# Mutating an antibody against a nucleotidyltransferase domain

The target is a polymerase beta nucleotidyltransferase domain-containing protein from the Patescibacteria group.

Target sequence: MLDEKTINEIKKIIFKYVDGQKDKVFIFGSRATGDGRKFSDVDIGIKSTRELKGEILINIKDACEESNIPYNIDIVDFSNVSKEFSNLALKKIIKLN

Starting antibody Fv, numbered sequentially along each chain: VH: EVQLVQSGAEVKKPGASVKVSCKASGYTFTSHYIHWVRQAPGQGLEWMGRIDPYSGDTNYAQKFQGRVTMTRDTSISTAYMELSRLRSDDTAVYYCARTRFSYWGQGTLVTVSS VL: QSVLTQPPSVSEAPRQRVTISCSGSSSLIANNWVHWYQQLPGKAPKLLIYYNNQRQAGVSDRFSGSKSGTSASLAISGLQSEDEADYYCAAKDLSTGEWVFGGGTKLTVL

Here is the predicted structure of the unmutated complex.
């Protein structure tokens, strides 16, 4: 389980690049289901009303890599995933806004 | 076009300090970290540390802790690396590089000789 | 100190394929992002591959990256004389927060 300090640091970084009122941001995958291993990726989903530019996603990932967060952060733009993937991933999430 | 332009080569004596500049252009300076990496003659790349130009926060490699200081001046989009108490084995080319080392300066040769 | 280990040199004939390895701890490789750089003689390094397998814009599709376990690999197909360079892997060690470069691999095209 991710501690509250780590979650807050992730939120500070992500909401610098996306709109906290218009965009939905959440943790999904093994960290949301509780199956995460030590040092496993933290999967962050972003669902926006429009497709996010690839540069924005890379910039968020870069900022996470440069931070003191002790995990690799993977960012997924949910406006660009299959319905099948989205339905599976959204079964259990941890909302960040 | 993203560019990182560094100050010119320097010759120093042991015990002195050197300060290398790195002027950024072609992007928003405070949006990306600046890293410093050195390369001794015929050797590999060695990370020295990085600075967040937005906040001024730094993170230094343990090997250089206490000898290196990284700063910036956002008004002129310039990062600086200062290395003190120089030794002959500090002779190297010093590079600045942007986040993920995606863009590199041209390098600054610092020669330390008695 | 955290270490990324690369072979000091590799050589291969023109038009052939070569693989350059990079190995390290779990906090460097297995659960981490690996980046690859090319350094031509007398030049600054140039980013080739980032986040394990993403190719930088303008880099030929002859270059590819992969990772398995505690080892990452840079593959170069269709070798050309202009590929002669030093190649470095890099990662931010999750346990220390420090960036680590591999020792570098000199590629010779014979």

All structures and binding effects described here are computed, not observed in experiments.

## Round 1: light-chain Asn32 and Tyr51

Two light-chain mutations come together: asparagine 32 to tyrosine and tyrosine 51 to glutamate. Asn32 hydrogen-bonds to the target's Asn72, while Tyr51 lies against its Lys61 and hydrogen-bonds to its Asp62.

The result is a large predicted loss, with no reliable binding pose. Glutamate may be repelled by the target's acidic Asp62, but either mutation could be responsible.

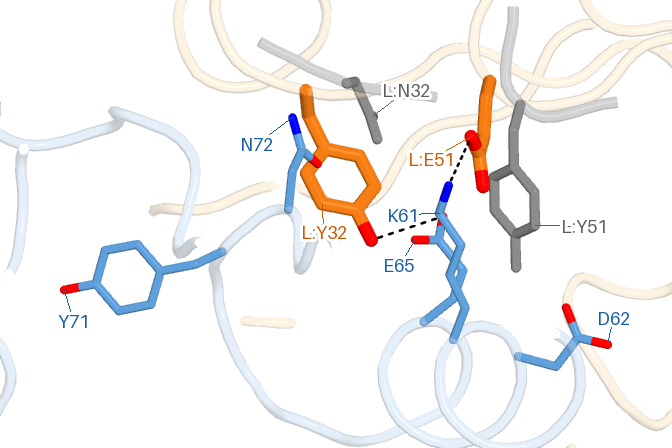
Light-chain asparagine 32 to tyrosine and tyrosine 51 to glutamate near target Lys61, Asp62 and Asn72, with old side chains gray, new ones orange and target residues blue. Each close-up shows one of several predicted models, with close polar atoms joined by dashes; the description keeps to bonds found in a majority of the models.

## Round 2: heavy-chain Arg50

The mutation is heavy-chain arginine 50 to phenylalanine, in CDR-H2. The arginine hydrogen-bonds to the backbone of target Glu66.

Predicted binding falls sharply, and the antibody cannot be placed with confidence. Phenylalanine offers neither a hydrogen-bond donor nor a positive charge, both of which probably suit this acidic patch.

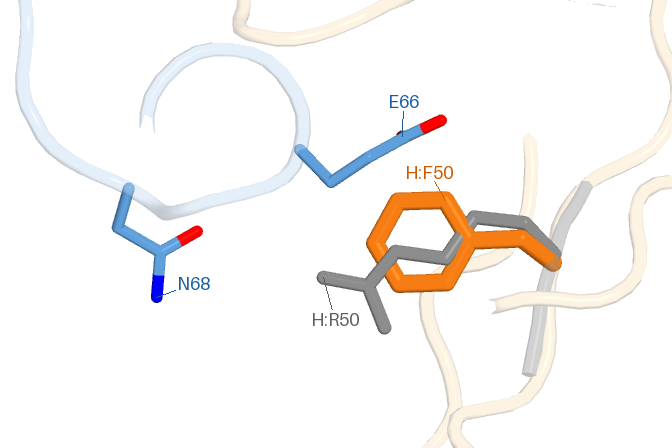
Heavy-chain arginine 50 to phenylalanine, laid onto the earlier pose near target Glu66 and Asn68.

## Round 3: heavy-chain Arg100

In CDR-H3, the mutation is heavy-chain arginine 100 to histidine. Arg100 forms a salt bridge with Asp62 on a target helix.

A predicted loss follows. The pose becomes uncertain, but histidine, shorter and mostly uncharged, is unlikely to sustain the bridge.

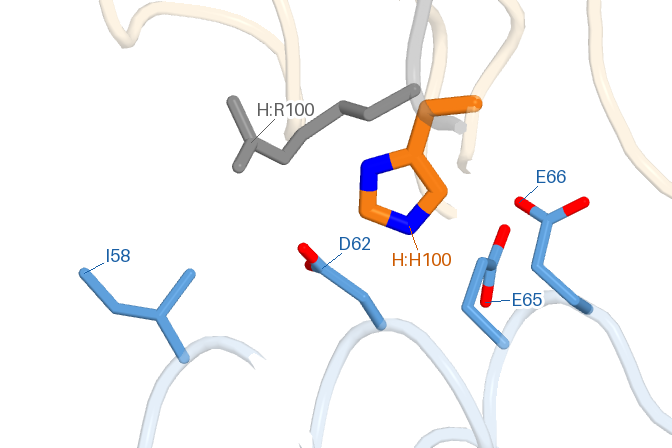
Heavy-chain arginine 100 to histidine near target Asp62, Glu65 and Glu66.

## Round 4: light-chain Trp99

Light-chain tryptophan 99 to arginine alters a CDR-L3 residue that rests against target Glu65.

Predicted binding is essentially unchanged, so the starting design remains the running best. Arginine hydrogen-bonds to the Glu65 backbone and forms a salt bridge with target Glu66, while light-chain Asn32 loses its bond to target Asn72. The new bonds may merely offset what is given up, including the broad tryptophan ring.

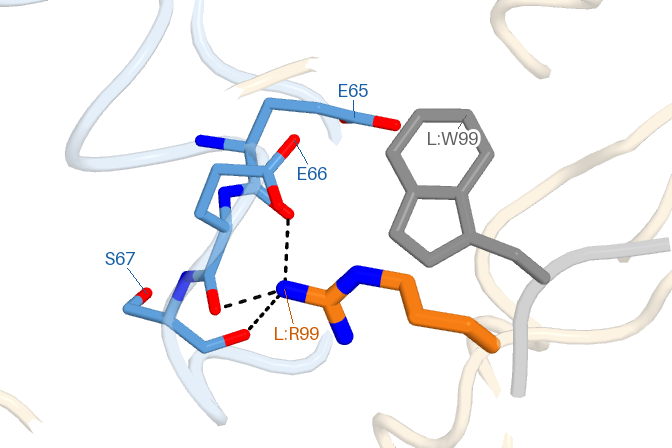
Light-chain tryptophan 99 to arginine beside target Glu65, Glu66 and Ser67.

## Round 5: light-chain Leu94

Also in CDR-L3, light-chain leucine 94 to tyrosine replaces a side chain touching the target's loop residues Phe39 and Tyr71.

This brings a predicted gain and becomes the running best. Tyr94 lies against target Pro70 and Tyr71 and hydrogen-bonds to target Asn72, although light-chain Asn32 loses its own bond there. A ring tipped with a hydroxyl seems well matched to a loop offering both rings and a polar amide.

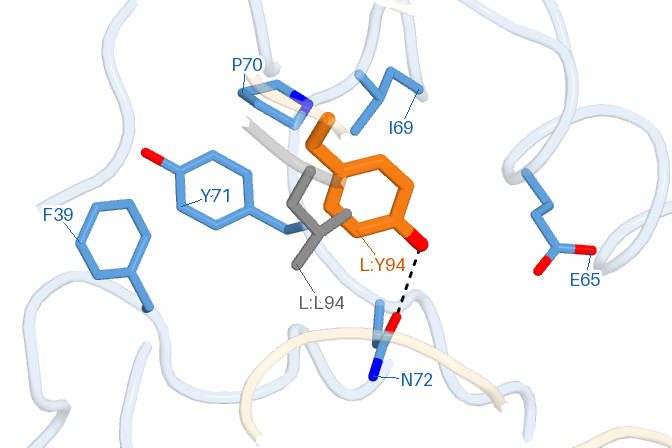
Light-chain leucine 94 to tyrosine beside target Phe39, Pro70, Tyr71 and Asn72.

## Round 6: light-chain Trp33 and Tyr51

The light-chain mutations are tryptophan 33 to histidine and tyrosine 51 to arginine. Trp33, a framework residue, spans target Lys61, Glu65 and Asn72 and hydrogen-bonds to the last. Tyr51, in CDR-L2, engages target Lys61 and Asp62.

Together they produce a large predicted loss. The pose shifts: Arg51 forms salt bridges with Asp62 and Glu65, but His33 only rests against Asn72. Charge pairing apparently cannot make up for the lost aromatic surface and hydrogen bonds, though the two mutations cannot be judged separately.

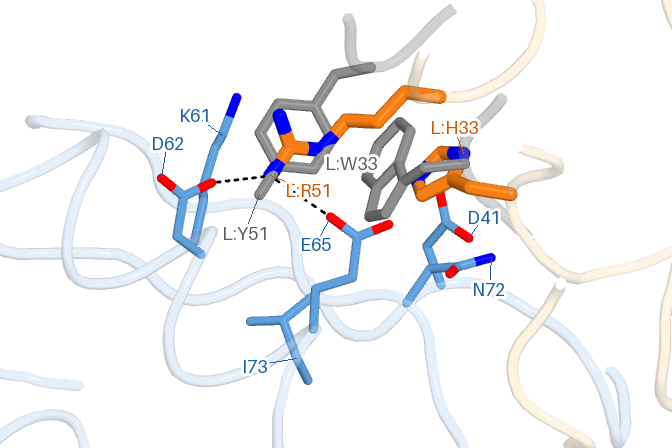
Light-chain tryptophan 33 to histidine and tyrosine 51 to arginine near target Lys61, Asp62, Glu65 and Asn72.

## Round 7: heavy-chain Thr99 and light-chain Tyr94

Heavy-chain threonine 99 to serine accompanies light-chain tyrosine 94 to leucine. Thr99 sits against target Asp62 and Glu66, and Tyr94 holds the target loop from Pro70 to Asn72.

The pair gives a predicted loss. Ser99 only grazes its partners, and Leu94 scarcely reaches Pro70. Round 5 suggests that removing the tyrosine accounts for at least part of the cost; serine's share is unknown.

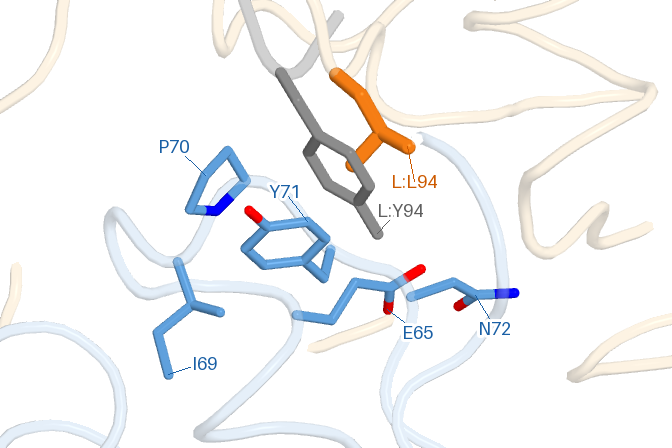
Light-chain tyrosine 94 to leucine near target Pro70, Tyr71 and Asn72.

## Round 8: heavy-chain Tyr54 and light-chain Asn31

This round combines heavy-chain tyrosine 54 to aspartate with light-chain asparagine 31 to arginine. Tyr54 has no lasting contact with the target. Asn31, in CDR-L1, touches target Phe39 and bonds through its backbone to target Asn72.

The outcome is a predicted gain, and both mutations enter the running best. Arg31 keeps those contacts and adds a hydrogen bond to the backbone of target Pro70, while Asp54 makes no consistent contact. Arginine's longer reach is a plausible explanation, but neither mutation is tested alone.

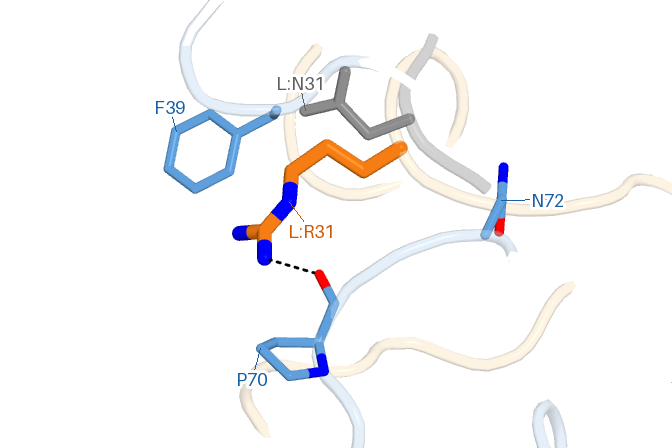
Light-chain asparagine 31 to arginine beside target Phe39, Pro70 and Asn72.

## Round 9: light-chain Trp99

Light-chain tryptophan 99 to arginine returns, now in the updated running best, where the tryptophan still leans on target Glu65.

This time there is a predicted loss. Arginine again bonds to target Glu65 and Glu66, but light-chain Arg31, His35 and Lys92 lose hydrogen bonds to target Pro70, Glu65 and Glu66, respectively. It may compete with existing donors, and the contrast with round 4 suggests that its effect depends on the surrounding design.

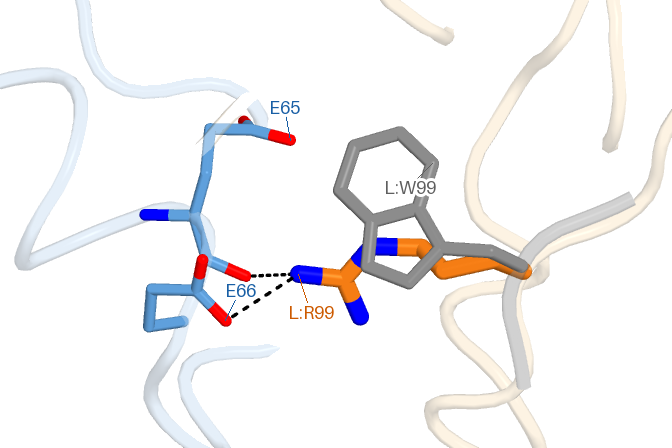
Light-chain tryptophan 99 to arginine beside target Glu65 and Glu66.

## Round 10: heavy-chain Arg100 and light-chain Arg31

Heavy-chain arginine 100 to tyrosine is paired with light-chain arginine 31 to alanine. The former arginine bridges to target Asp62; the latter contacts target Phe39, Pro70 and Asn72.

The predicted loss is large, and no dependable pose emerges. Removing the salt bridge probably contributes, as in round 3, and alanine's short reach may add to the cost.

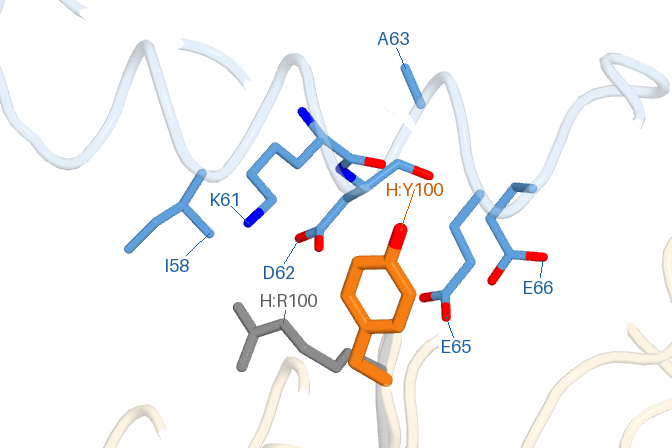
Heavy-chain arginine 100 to tyrosine, laid onto the earlier pose near target Asp62, Glu65 and Glu66.

## Round 11: light-chain Gly97

Light-chain glycine 97 to leucine adds a side chain at a CDR-L3 position with no regular target contact.

The prediction holds level, and glycine stays. Leucine meets target Asn68, but light-chain Arg31, Trp33 and Lys92 each give up a hydrogen bond. The extra packing seems to be a trade with no net benefit.

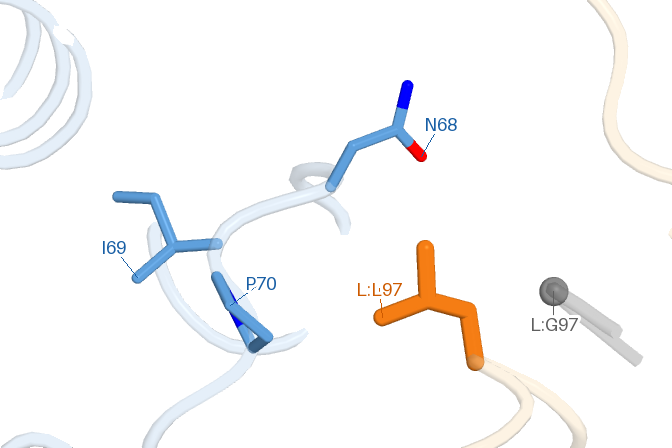
Light-chain glycine 97 to leucine near target Asn68, Ile69 and Pro70.

## Round 12: light-chain Tyr51

Light-chain tyrosine 51 to histidine is tested alone. Tyr51 lies against target Lys61 and hydrogen-bonds to the Asp62 side chain and to the backbone of both residues.

The swap registers as a predicted loss. Histidine retains the Lys61 packing and the Asp62 side-chain bond but loses the backbone bonds, probably because it is too short to reach them.

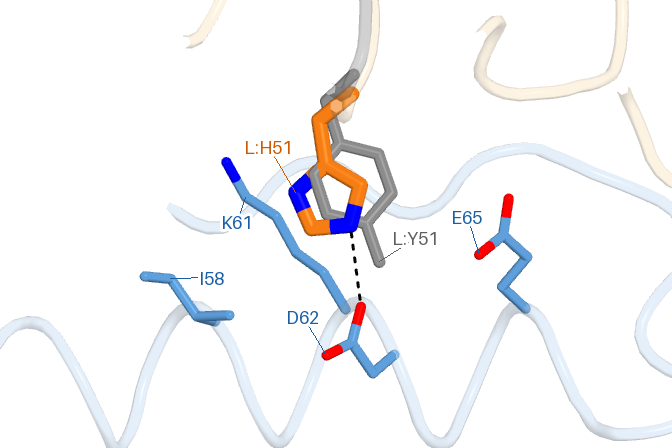
Light-chain tyrosine 51 to histidine beside target Lys61 and Asp62.

## Round 13: heavy-chain Thr99 and light-chain Tyr51

Heavy-chain threonine 99 to asparagine joins light-chain tyrosine 51 to threonine. Both original residues contact target Asp62, and Tyr51 also engages target Lys61.

A large predicted loss results, with the binding pose unresolved. Threonine has a hydroxyl but lacks tyrosine's ring and length, which fits round 12, though Asn99 may also be unfavorable.

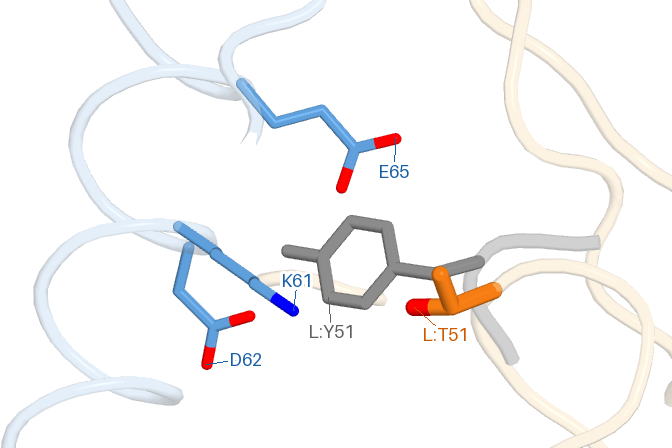
Light-chain tyrosine 51 to threonine near target Lys61, Asp62 and Glu65.

## Round 14: heavy-chain His32

In CDR-H1, heavy-chain histidine 32 to lysine changes a residue that only brushes Asn59 on the target helix.

A predicted gain makes this the running best. Lysine hydrogen-bonds to Asn59, likely helped by its length and flexibility, and its charge may suit the acidic helix. Light-chain Arg31 loses its bond to target Pro70, so that bond appears dispensable.

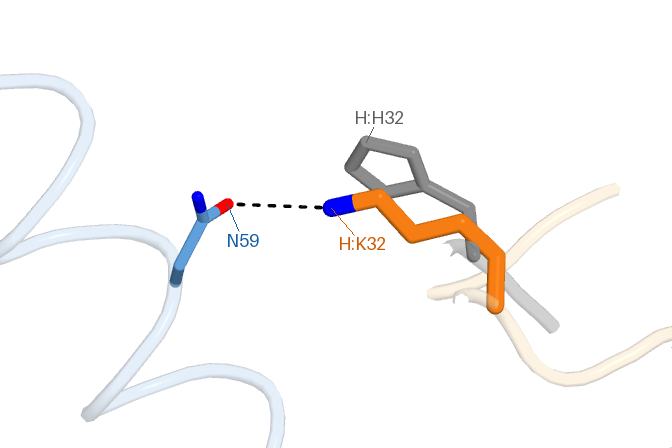
Heavy-chain histidine 32 to lysine beside target Asn59.

## Round 15: heavy-chain Tyr33 and light-chain Ala30

The mutations are heavy-chain tyrosine 33 to threonine and light-chain alanine 30 to valine. Tyr33 rests on target Glu66, while Ala30 has no persistent target contact.

Neither a predicted gain nor a loss is evident, and the pair is not kept. Thr33 still touches Glu66, and Val30 makes no lasting contact. The heavy-chain ring may be unnecessary, though new light-chain contacts from Leu28 and Arg31 to target Phe39 could mask a cost.

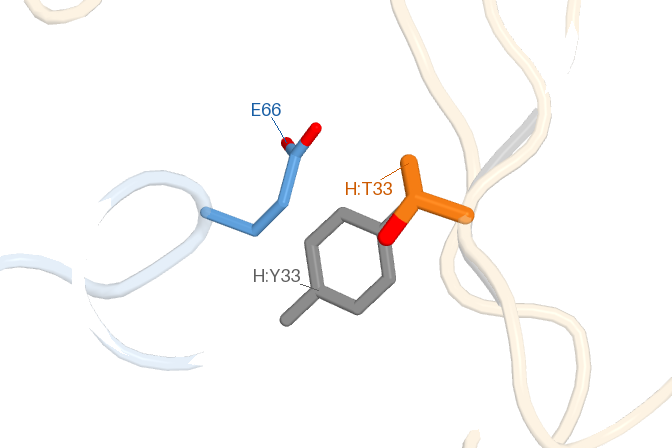
Heavy-chain tyrosine 33 to threonine beside target Glu66.

## Round 16: light-chain Asn32

Light-chain asparagine 32 to glycine removes a CDR-L1 side chain that now only skims target Asn72.

The mutation yields a predicted loss. Glycine's contact is similarly faint, but neighboring light-chain Trp33 loses its backbone hydrogen bond to Asn72. Asparagine may help hold the loop in a shape that flexible glycine does not maintain.

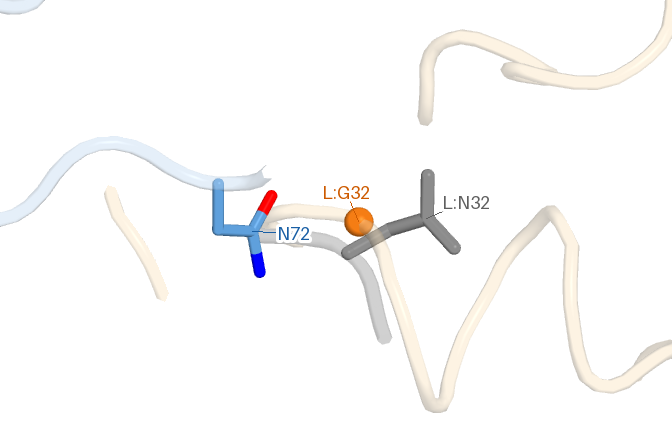
Light-chain asparagine 32 to glycine near target Asn72.

## The resulting design

The best design overall comes from round 14. It carries heavy-chain Lys32 and Asp54 with light-chain Arg31 and Tyr94. Its predicted gain over the start is large, and its modelled interface is moderately confident.

Final sequence: VH: EVQLVQSGAEVKKPGASVKVSCKASGYTFTSKYIHWVRQAPGQGLEWMGRIDPDSGDTNYAQKFQGRVTMTRDTSISTAYMELSRLRSDDTAVYYCARTRFSYWGQGTLVTVSS VL: QSVLTQPPSVSEAPRQRVTISCSGSSSLIARNWVHWYQQLPGKAPKLLIYYNNQRQAGVSDRFSGSKSGTSASLAISGLQSEDEADYYCAAKDYSTGEWVFGGGTKLTVL

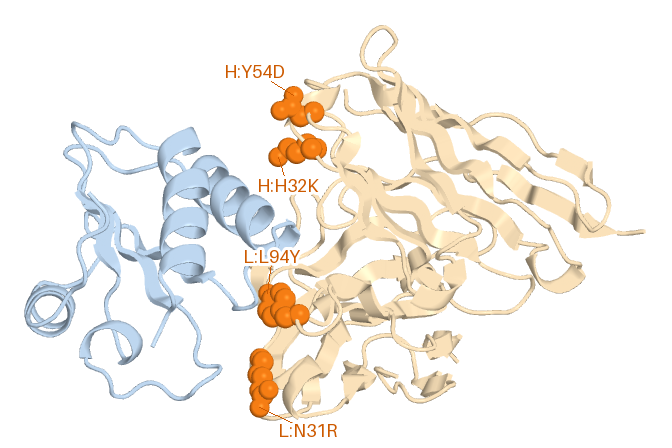
The final complex, with the target pale blue, the antibody pale orange and side chains that differ from the start shown as orange spheres.

## What this target wants from a binder

Along the target helix, the predictions favor long, positively charged side chains at particular sites: heavy-chain Arg100 for target Asp62 and heavy-chain Lys32 for target Asn59. They also favor keeping heavy-chain Arg50, although its bond to target Glu66 is absent from the final model. Heavy-chain His35 and Thr99 and light-chain His35 and Lys92 supply further contacts around target Glu65 and Glu66.

Large aromatic residues are favored on the light chain: Tyr51 at target Lys61 and Asp62, Trp99 at target Glu65, and Tyr94 along target Pro70 to Asn72. Light-chain Trp33 and Arg31 also engage Asn72, though the evidence for them comes from paired mutations.

The predictions argue against removing the charge at heavy-chain 50 or 100, shortening light-chain Tyr51, or placing glycine at light-chain 32. Despite the acidic surface, trading an established aromatic contact for a salt bridge brings no predicted gain in any design tried.